Designing a minibinder against an Amphibacillus DUF5634 protein

A phenylalanine sits on a loop of the DUF5634 family protein from Amphibacillus, near strands that carry a mixture of oily and charged side chains. This protein, or possibly one domain of it, was the target for a 65-residue minibinder. All structures and outcomes here are model predictions, so experiments might show different binding effects.

Target sequence: MQQLYYADVHRHLANNLKQIQQQHQFEHLTIYEKNIENEILHLGYEIKRKQTTFRIYLRYLKLEQQSLLPFTPVWTCEKIEDNHLTKRGYDSFLEALLSINKQTYPSDKKQSS

Starting binder: SIPARALRIIIRYARGLLEEPGIPSHPKDIIFVYGMAEEAYRQGVISREEFEELASRLRELLANA

The predicted pose of the binder on its target:
Amino acid sequence: MQQLYYADVHRHLANNLKQIQQQHQFEHLTIYEKNIENEILHLGYEIKRKQTTFRIYLRYLKLEQQSLLPFTPVWTCEKIEDNHLTKRGYDSFLEALLSINKQTYPSDKKQSS
Amino acid sequence: SIPARALRIIIRYARGLLEEPGIPSHPKDIIFVYGMAEEAYRQGVISREEFEELASRLRELLANA
């Protein structure tokens, strides 16, 4: 398990933010950061599309000297709609990101006849 | 080494996974939490009995995933 630095993780998110915005036309896209009990850090993106908020993030343990230790490679996507929260795990950031499009614009789904 | 407080938080998170199905039980999360339980036991943060209980439940969860 390899240590990361907060600054490097944050810079990576910031560097990719413009590309993500250009490719997906989200109404709102920002870096999402939440501290939990000063020991756990969620880092990723918050995305708003219509009346739904999504948060796609990884979970890290906060270590000394601004080092981070990833909990797991599993990306969490939170969906918040009408005060209901649901969570789902994905093997990659791309899978999590693409799931937002399917949940908002279900163009590939057809009803069985 | 991983601080003991952080390991206690991870263990509490793992117990929440076992009791609350709203959090996704992805196989990679289960495997990671199992490794953190082993480290918690190695550091003396949890007892052998606590570790064996968690390990058994996590293996059952993984088998059903």

Each variant was made from the running best and compared with it. At first that was the starting design, which had no reliable placement on the target.

The first variant, I9L in the binder's first helix, left the modelled interaction about the same. Leucine is as large and oily as isoleucine but branches at a different point, and neither version settled into a convincing position.

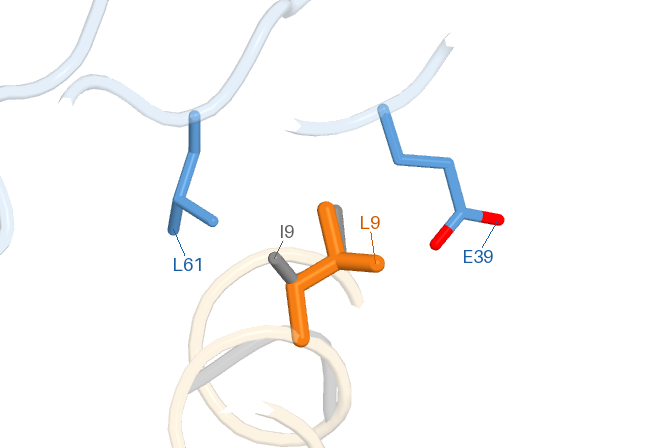
I9L near target Glu39 and Leu61, with the old side chain in gray, the new one in orange and target residues in blue. The close-ups each come from a single predicted structure, whose polar contacts are dashed; a bond that most other predictions lack is treated as absent in the text.

Pairing R12N in the first helix with P24W in the following loop made no appreciable predicted difference. The binder gave up a positive charge and gained a large ring, but its placement stayed uncertain.

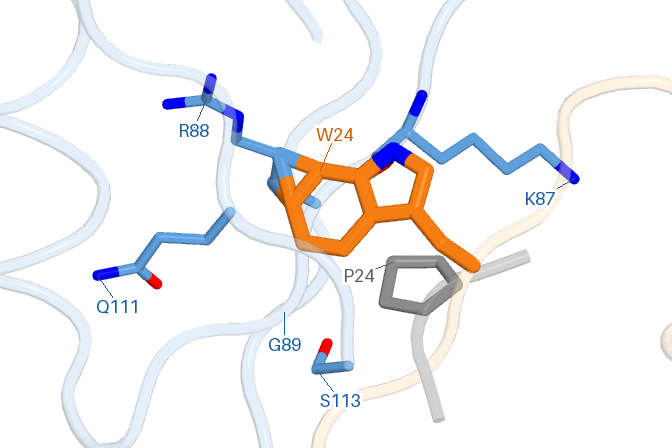
P24W with target Lys87, Arg88 and Gly89.

With R5E in the first helix and F32V in the second, the modelled interface was essentially unchanged. Reversing a charge and shrinking an aromatic side chain produced no dependable contacts to interpret.

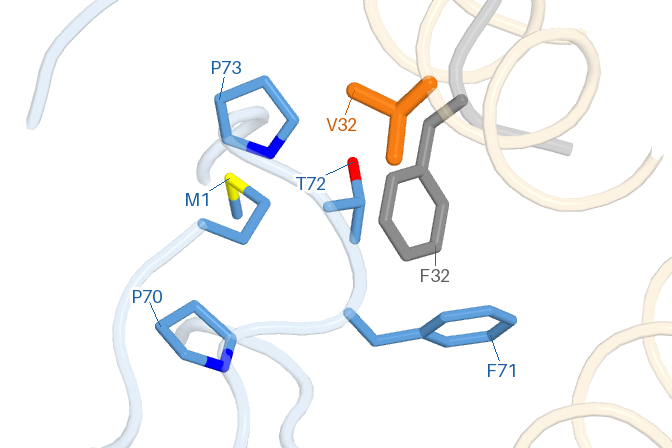
F32V with target Phe71, Thr72 and Pro73.

M36Q, in the second helix, was predicted neither to stabilize nor to destabilize the complex. A polar amide took the place of oily methionine, and the binder still lacked a defined position.

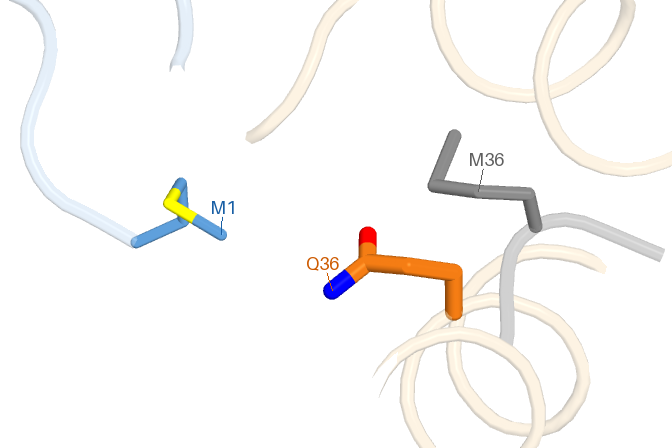
M36Q with target Met1.

The replacements P3D in the first helix and F32M in the second also left the modelled interaction where it was. An acid near the binder's start and a flexible chain in place of a ring did not resolve the docking, so the starting design remained the running best.

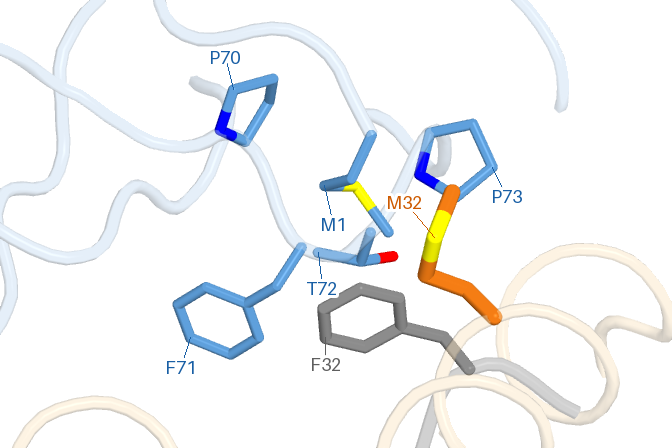
F32M with target Phe71, Thr72 and Pro73.

When I2R in the first helix was combined with M36L in the second, the modelled interface improved. The binder now had a credible placement, with its Leu36 against target Phe71, while its Arg2 had no consistent partner. Leucine suits an aromatic surface better than the glutamine tried earlier, which may explain the gain, although the two replacements were not separated. Both were carried forward.

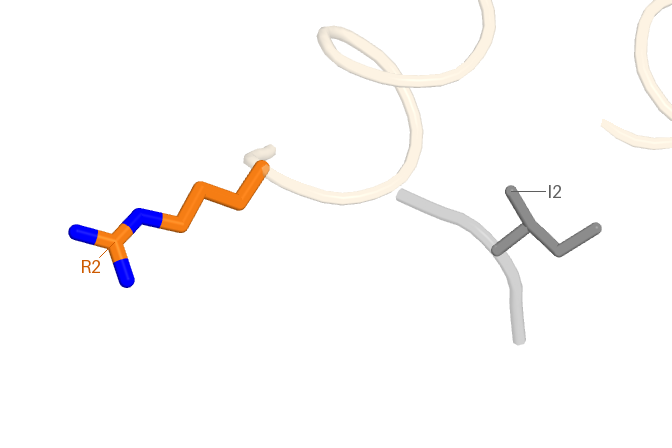
I2R, with no target residue close enough to be drawn.

I23V and H26S, both in the loop after the first helix, made the modelled interaction much weaker. Binder Ile23 had made no lasting contact, and binder His26 had only grazed target Val74, yet shortening both left the docking uncertain. Such sparse contacts do not explain so large a loss.

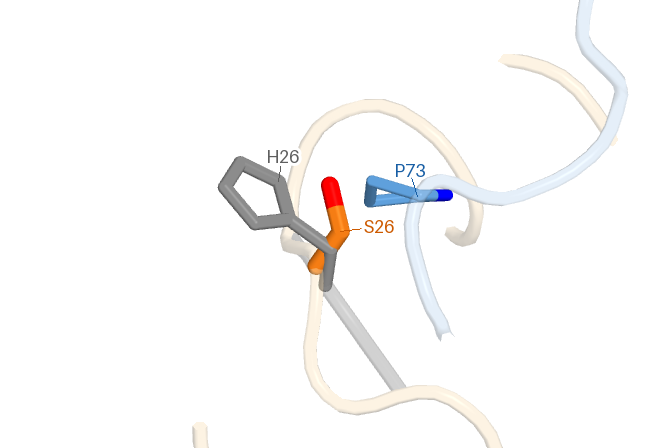
H26S with target Pro73.

E20K in the loop and D29N in the second helix were together predicted to destabilize the complex greatly. Binder Glu20 had formed a salt bridge with target Lys87, while binder Asp29 had rested against target Thr72 and hydrogen-bonded to it. The variant could no longer be placed reliably. A lysine facing another lysine plausibly turned attraction into repulsion, though neutralizing the aspartate may also have mattered.

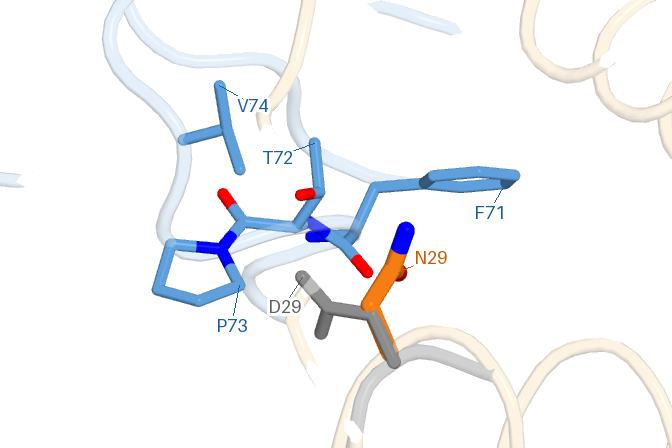
D29N with target Phe71, Thr72, Pro73 and Val74.

With G16R alone, in the first helix, the modelled interaction got stronger. Neither the glycine nor the arginine held a steady contact with the target, so direct contacts offer no explanation. Glycine is flexible and generally unfavorable within helices, and replacing it may have steadied this one. Arg16 joined the running best.

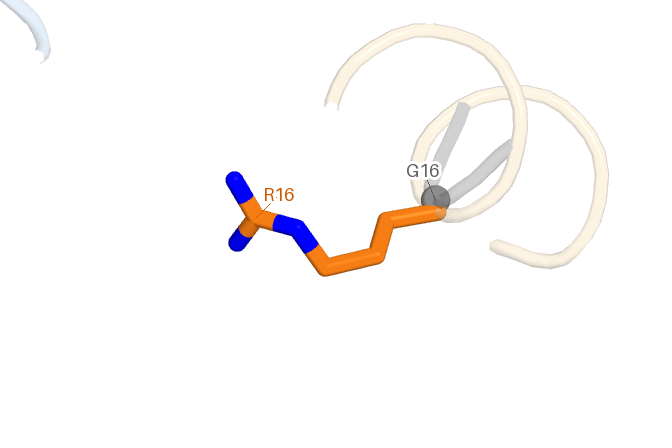
G16R, with no target residue near enough to be shown.

The next variant combined R5E in the first helix with V45L in a later loop, and the modelled interface deteriorated sharply. Binder Arg5 had only brushed target Glu37, and binder Val45 had no regular partner, but the variant lost its defined position. A new acid near target Glu37 and Glu39 could have been repelled. R5E had seemed harmless earlier, though in a binder with no settled placement to lose.

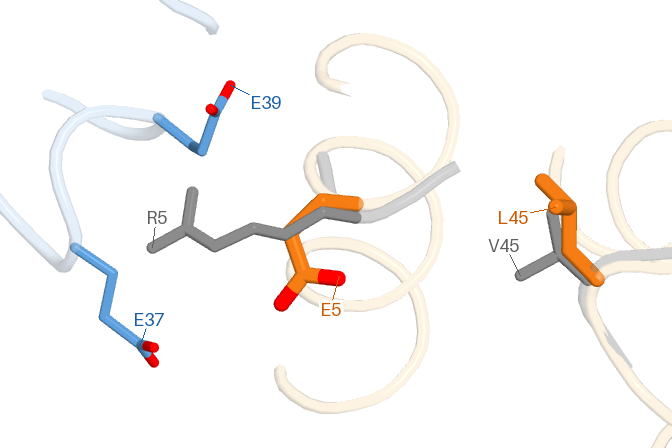
R5E and V45L with target Glu37 and Glu39.

Two loop replacements, P21E and S25A, weakened the modelled interaction. The light touch of binder Pro21 on target Lys87 disappeared, and the new glutamate formed no salt bridge in its place. Binder position 25 had no stable contact before or after. Losing proline's rigidity may have loosened the loop, but the serine's share is unknown.

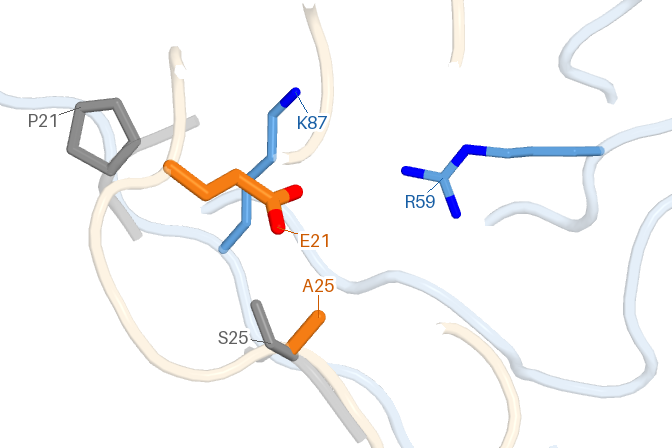
P21E and S25A with target Arg59 and Lys87.

I23F in the loop, together with F32Y in the second helix, was predicted to destabilize the complex severely. Binder Ile23 had by now been lying against target Lys87, a contact the phenylalanine did not keep. Binder Phe32 had leaned on target Phe71, whereas the tyrosine lay against target Met1, Thr72 and Pro73.

The whole binder shifted. Its Ile9 moved from target Glu37 to Leu61, its Arg16 took over the salt bridge to target Glu37 from its Arg12, and its Asp29 stopped packing against target Thr72. Binder Ser25 also gained a backbone hydrogen bond with target Gly89. The new contacts apparently did not make up for the fit disturbed by the added ring, the added hydroxyl or both.

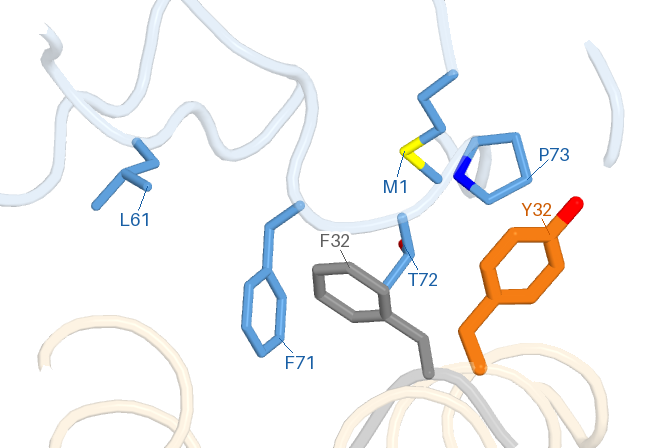
F32Y with target Met1, Leu61, Phe71, Thr72 and Pro73.

After R2E and I9V, both in the first helix, the modelled interaction became far weaker. Binder Arg2 had formed a salt bridge with target Glu39 in the running best, and glutamate lost it. The smaller Val9 still met target Glu37 and Glu39, as isoleucine had, although the binder moved. Charge reversal beside an acidic patch seems the likelier cause, but it was not tested alone.

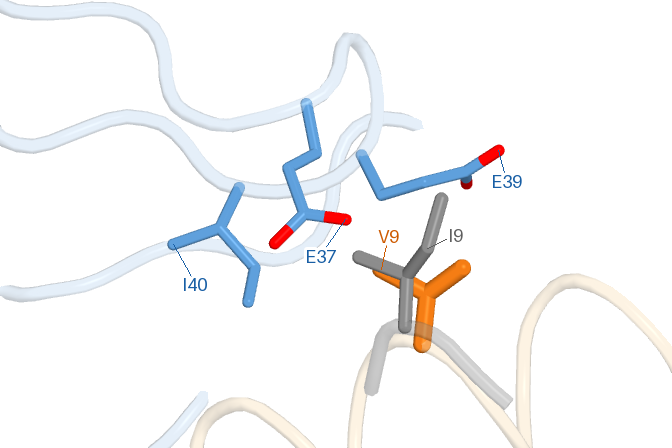
I9V with target Glu37, Glu39 and Ile40.

R5E returned alongside L17Y, also in the first helix, and the modelled interface deteriorated greatly. Binder Leu17 had nestled against target Arg59 and Phe71, with binder Arg5 just reaching target Glu37, and the variant had no trustworthy placement. Tyrosine may have been too bulky for the leucine's space, or the added acid may again have been unwelcome.

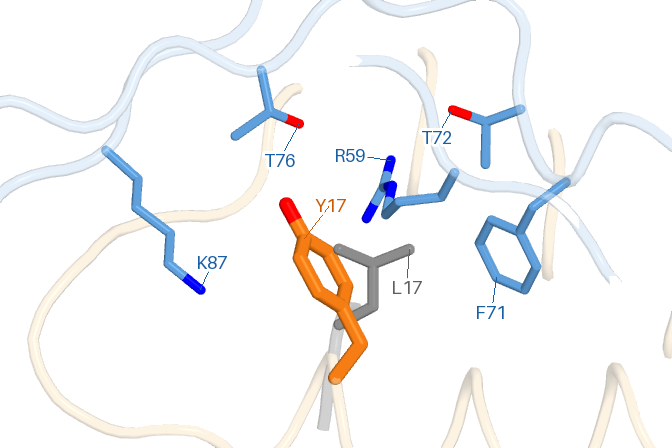
L17Y with target Arg59, Phe71, Thr72 and Lys87.

I10V and A14W, a turn apart on the first helix, made the modelled interaction much stronger. Binder Ala14 had touched only target Phe71, while tryptophan reached both Phe71 and Arg59. Its broad ring is well suited to lying against another aromatic ring or the flat end of an arginine. Binder position 10 kept its contact with target Phe71 and exchanged Leu61 for Ile40. The gain came even though binder Tyr13 lost its packing against target Phe71, as did binder Asp29 against target Thr72. This variant became the running best.

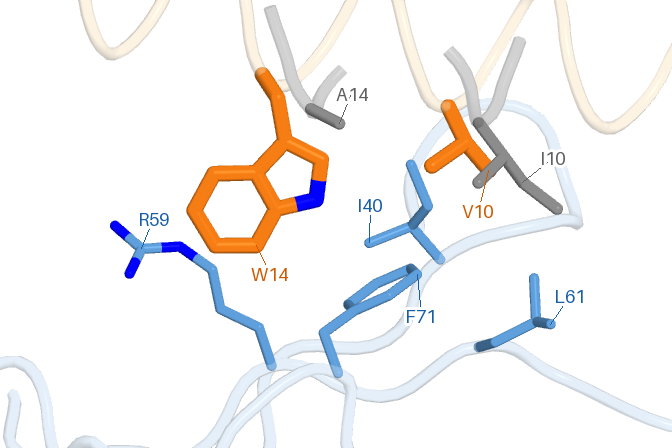
I10V and A14W with target Ile40, Arg59, Leu61 and Phe71.

The single replacement Y13L, on the same helix, was predicted to destabilize the complex greatly. Binder Tyr13 had fitted against target Ile36, Ile40, His42 and Arg59, hydrogen-bonding to the last two. With leucine, the docking became uncertain. Leucine is oily but has neither the ring nor the hydroxyl, which suggests that this spot needs tyrosine's combination of reach, flat surface and polar tip.

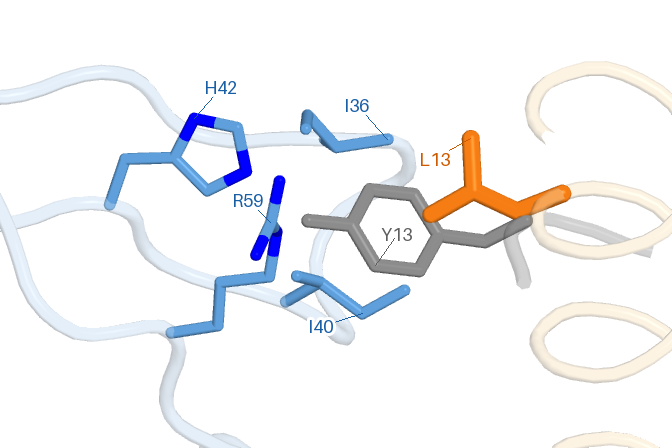
Y13L with target Ile36, Ile40, His42 and Arg59.

V10I restored the original isoleucine in the first helix and left the modelled interaction about as strong as before. The side chain stayed on target Phe71 and switched from Ile40 back to Leu61. Binder Arg2 and Arg12 gained salt bridges with target Glu64 and Glu39, respectively, binder Ile9 moved from target Glu37 to Ile40, and binder Glu20 lost its bridge to target Lys87. Since either residue served at position 10, A14W probably supplied most of the earlier gain. The running best kept valine.

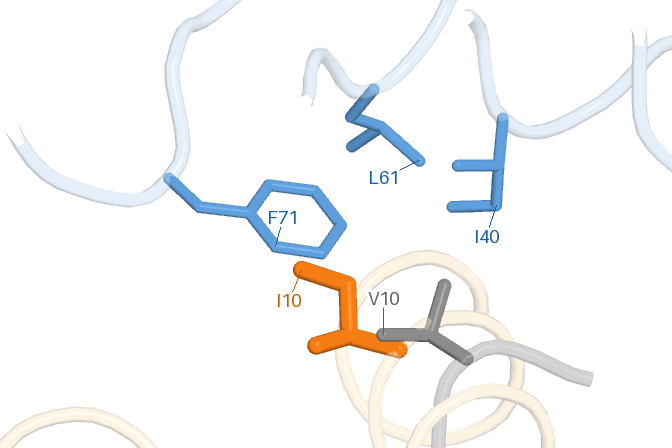
V10I with target Ile40, Leu61 and Phe71.

With R5N in the first helix and H26Y in the loop, the modelled interface deteriorated steeply. Binder Arg5 had no persistent contact at this stage, but binder His26 had been tucked against target Val74, Gly89 and Tyr90, with a hydrogen bond to Asp91. The variant had no clear placement. The longer tyrosine may not have fitted that niche, though the lost positive charge could have contributed.

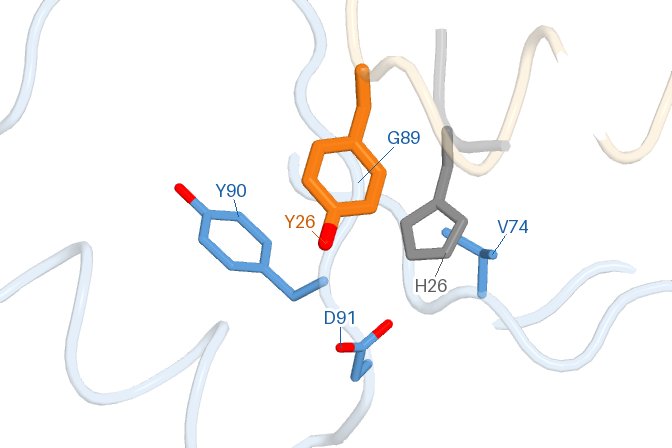
H26Y with target Val74, Gly89, Tyr90 and Asp91.

R2W in the first helix and H26N in the loop gave a much weaker modelled interaction. Binder position 2 traded its salt bridge with target Glu39 for packing against Phe71. Binder Asn26 kept the contacts with target Val74, Gly89 and Asp91 and added a hydrogen bond to the Gly89 backbone, but no longer reached Tyr90.

The first helix also changed partners. Binder Ile9 left target Glu37 and gained Ile40 and Leu61, and binder Tyr13 regained target Phe71. Meanwhile, binder Val10 lost target Ile40, and binder Arg12 lost its bridge to target Glu37. The missing charge pairs, the missing histidine ring or both could account for the decline.

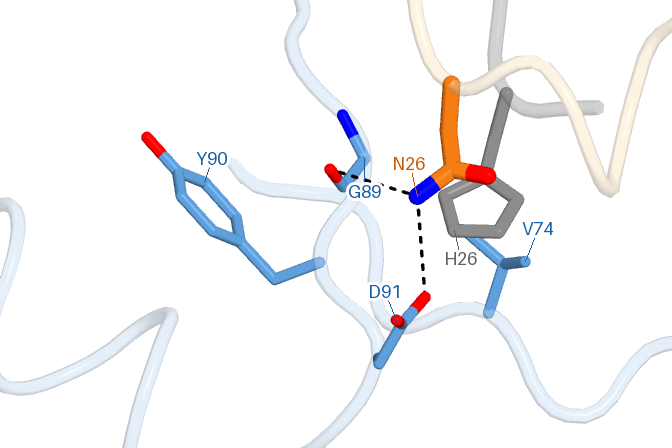
H26N with target Val74, Gly89, Tyr90 and Asp91.

The best design overall carried I2R, I10V, A14W, G16R and M36L. Its modelled interaction was far stronger than that of the starting binder, and its interface was predicted with confidence.

Final binder: SRPARALRIVIRYWRRLLEEPGIPSHPKDIIFVYGLAEEAYRQGVISREEFEELASRLRELLANA

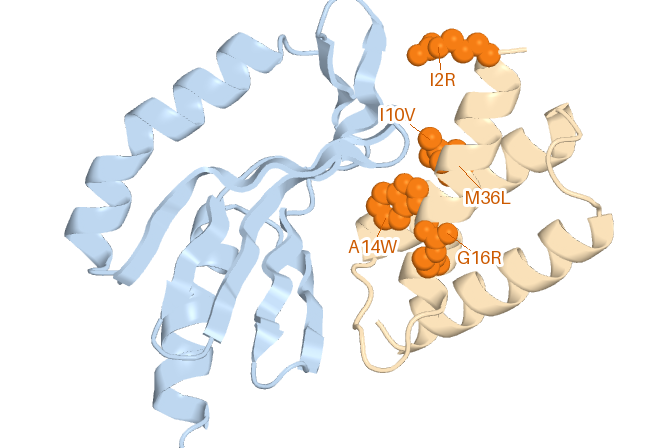
The whole final complex, with the target in pale blue, the binder in pale orange and side chains that differ from the start as orange spheres.

The predictions favored a binder with an aromatic center on its first helix. The clearest evidence was for binder Tyr13, packed among target Ile36, Ile40, His42 and Arg59 with hydrogen bonds to the latter pair, and binder Trp14, spanning target Arg59 and Phe71. Around them sat medium-sized oily side chains at binder positions 9, 10 and 17, with valine and isoleucine about equal at 10, while binder Phe32 met target Phe71 and Thr72. Arginine was preferred to glycine at binder position 16, perhaps for the helix's sake. Binder Leu36 arrived with an improvement but was not among the final contacts.

At the edges, the predictions favored complementary charges: binder Arg2 and Arg12 opposite target Glu39 and Glu37, binder Glu20 opposite target Lys87, and binder Lys28 opposite target Asp91. They also favored keeping binder Ile23 against target Lys87, binder His26 beside target Tyr90 and Asp91, and binder Asp29 hydrogen-bonded to target Thr72. They disfavored leucine at binder position 13, acids at 2 or 5, lysine at 20, and bulkier aromatic residues at 17, 23, 26 or 32. Only the first of those warnings came from a lone replacement, so the others are less certain.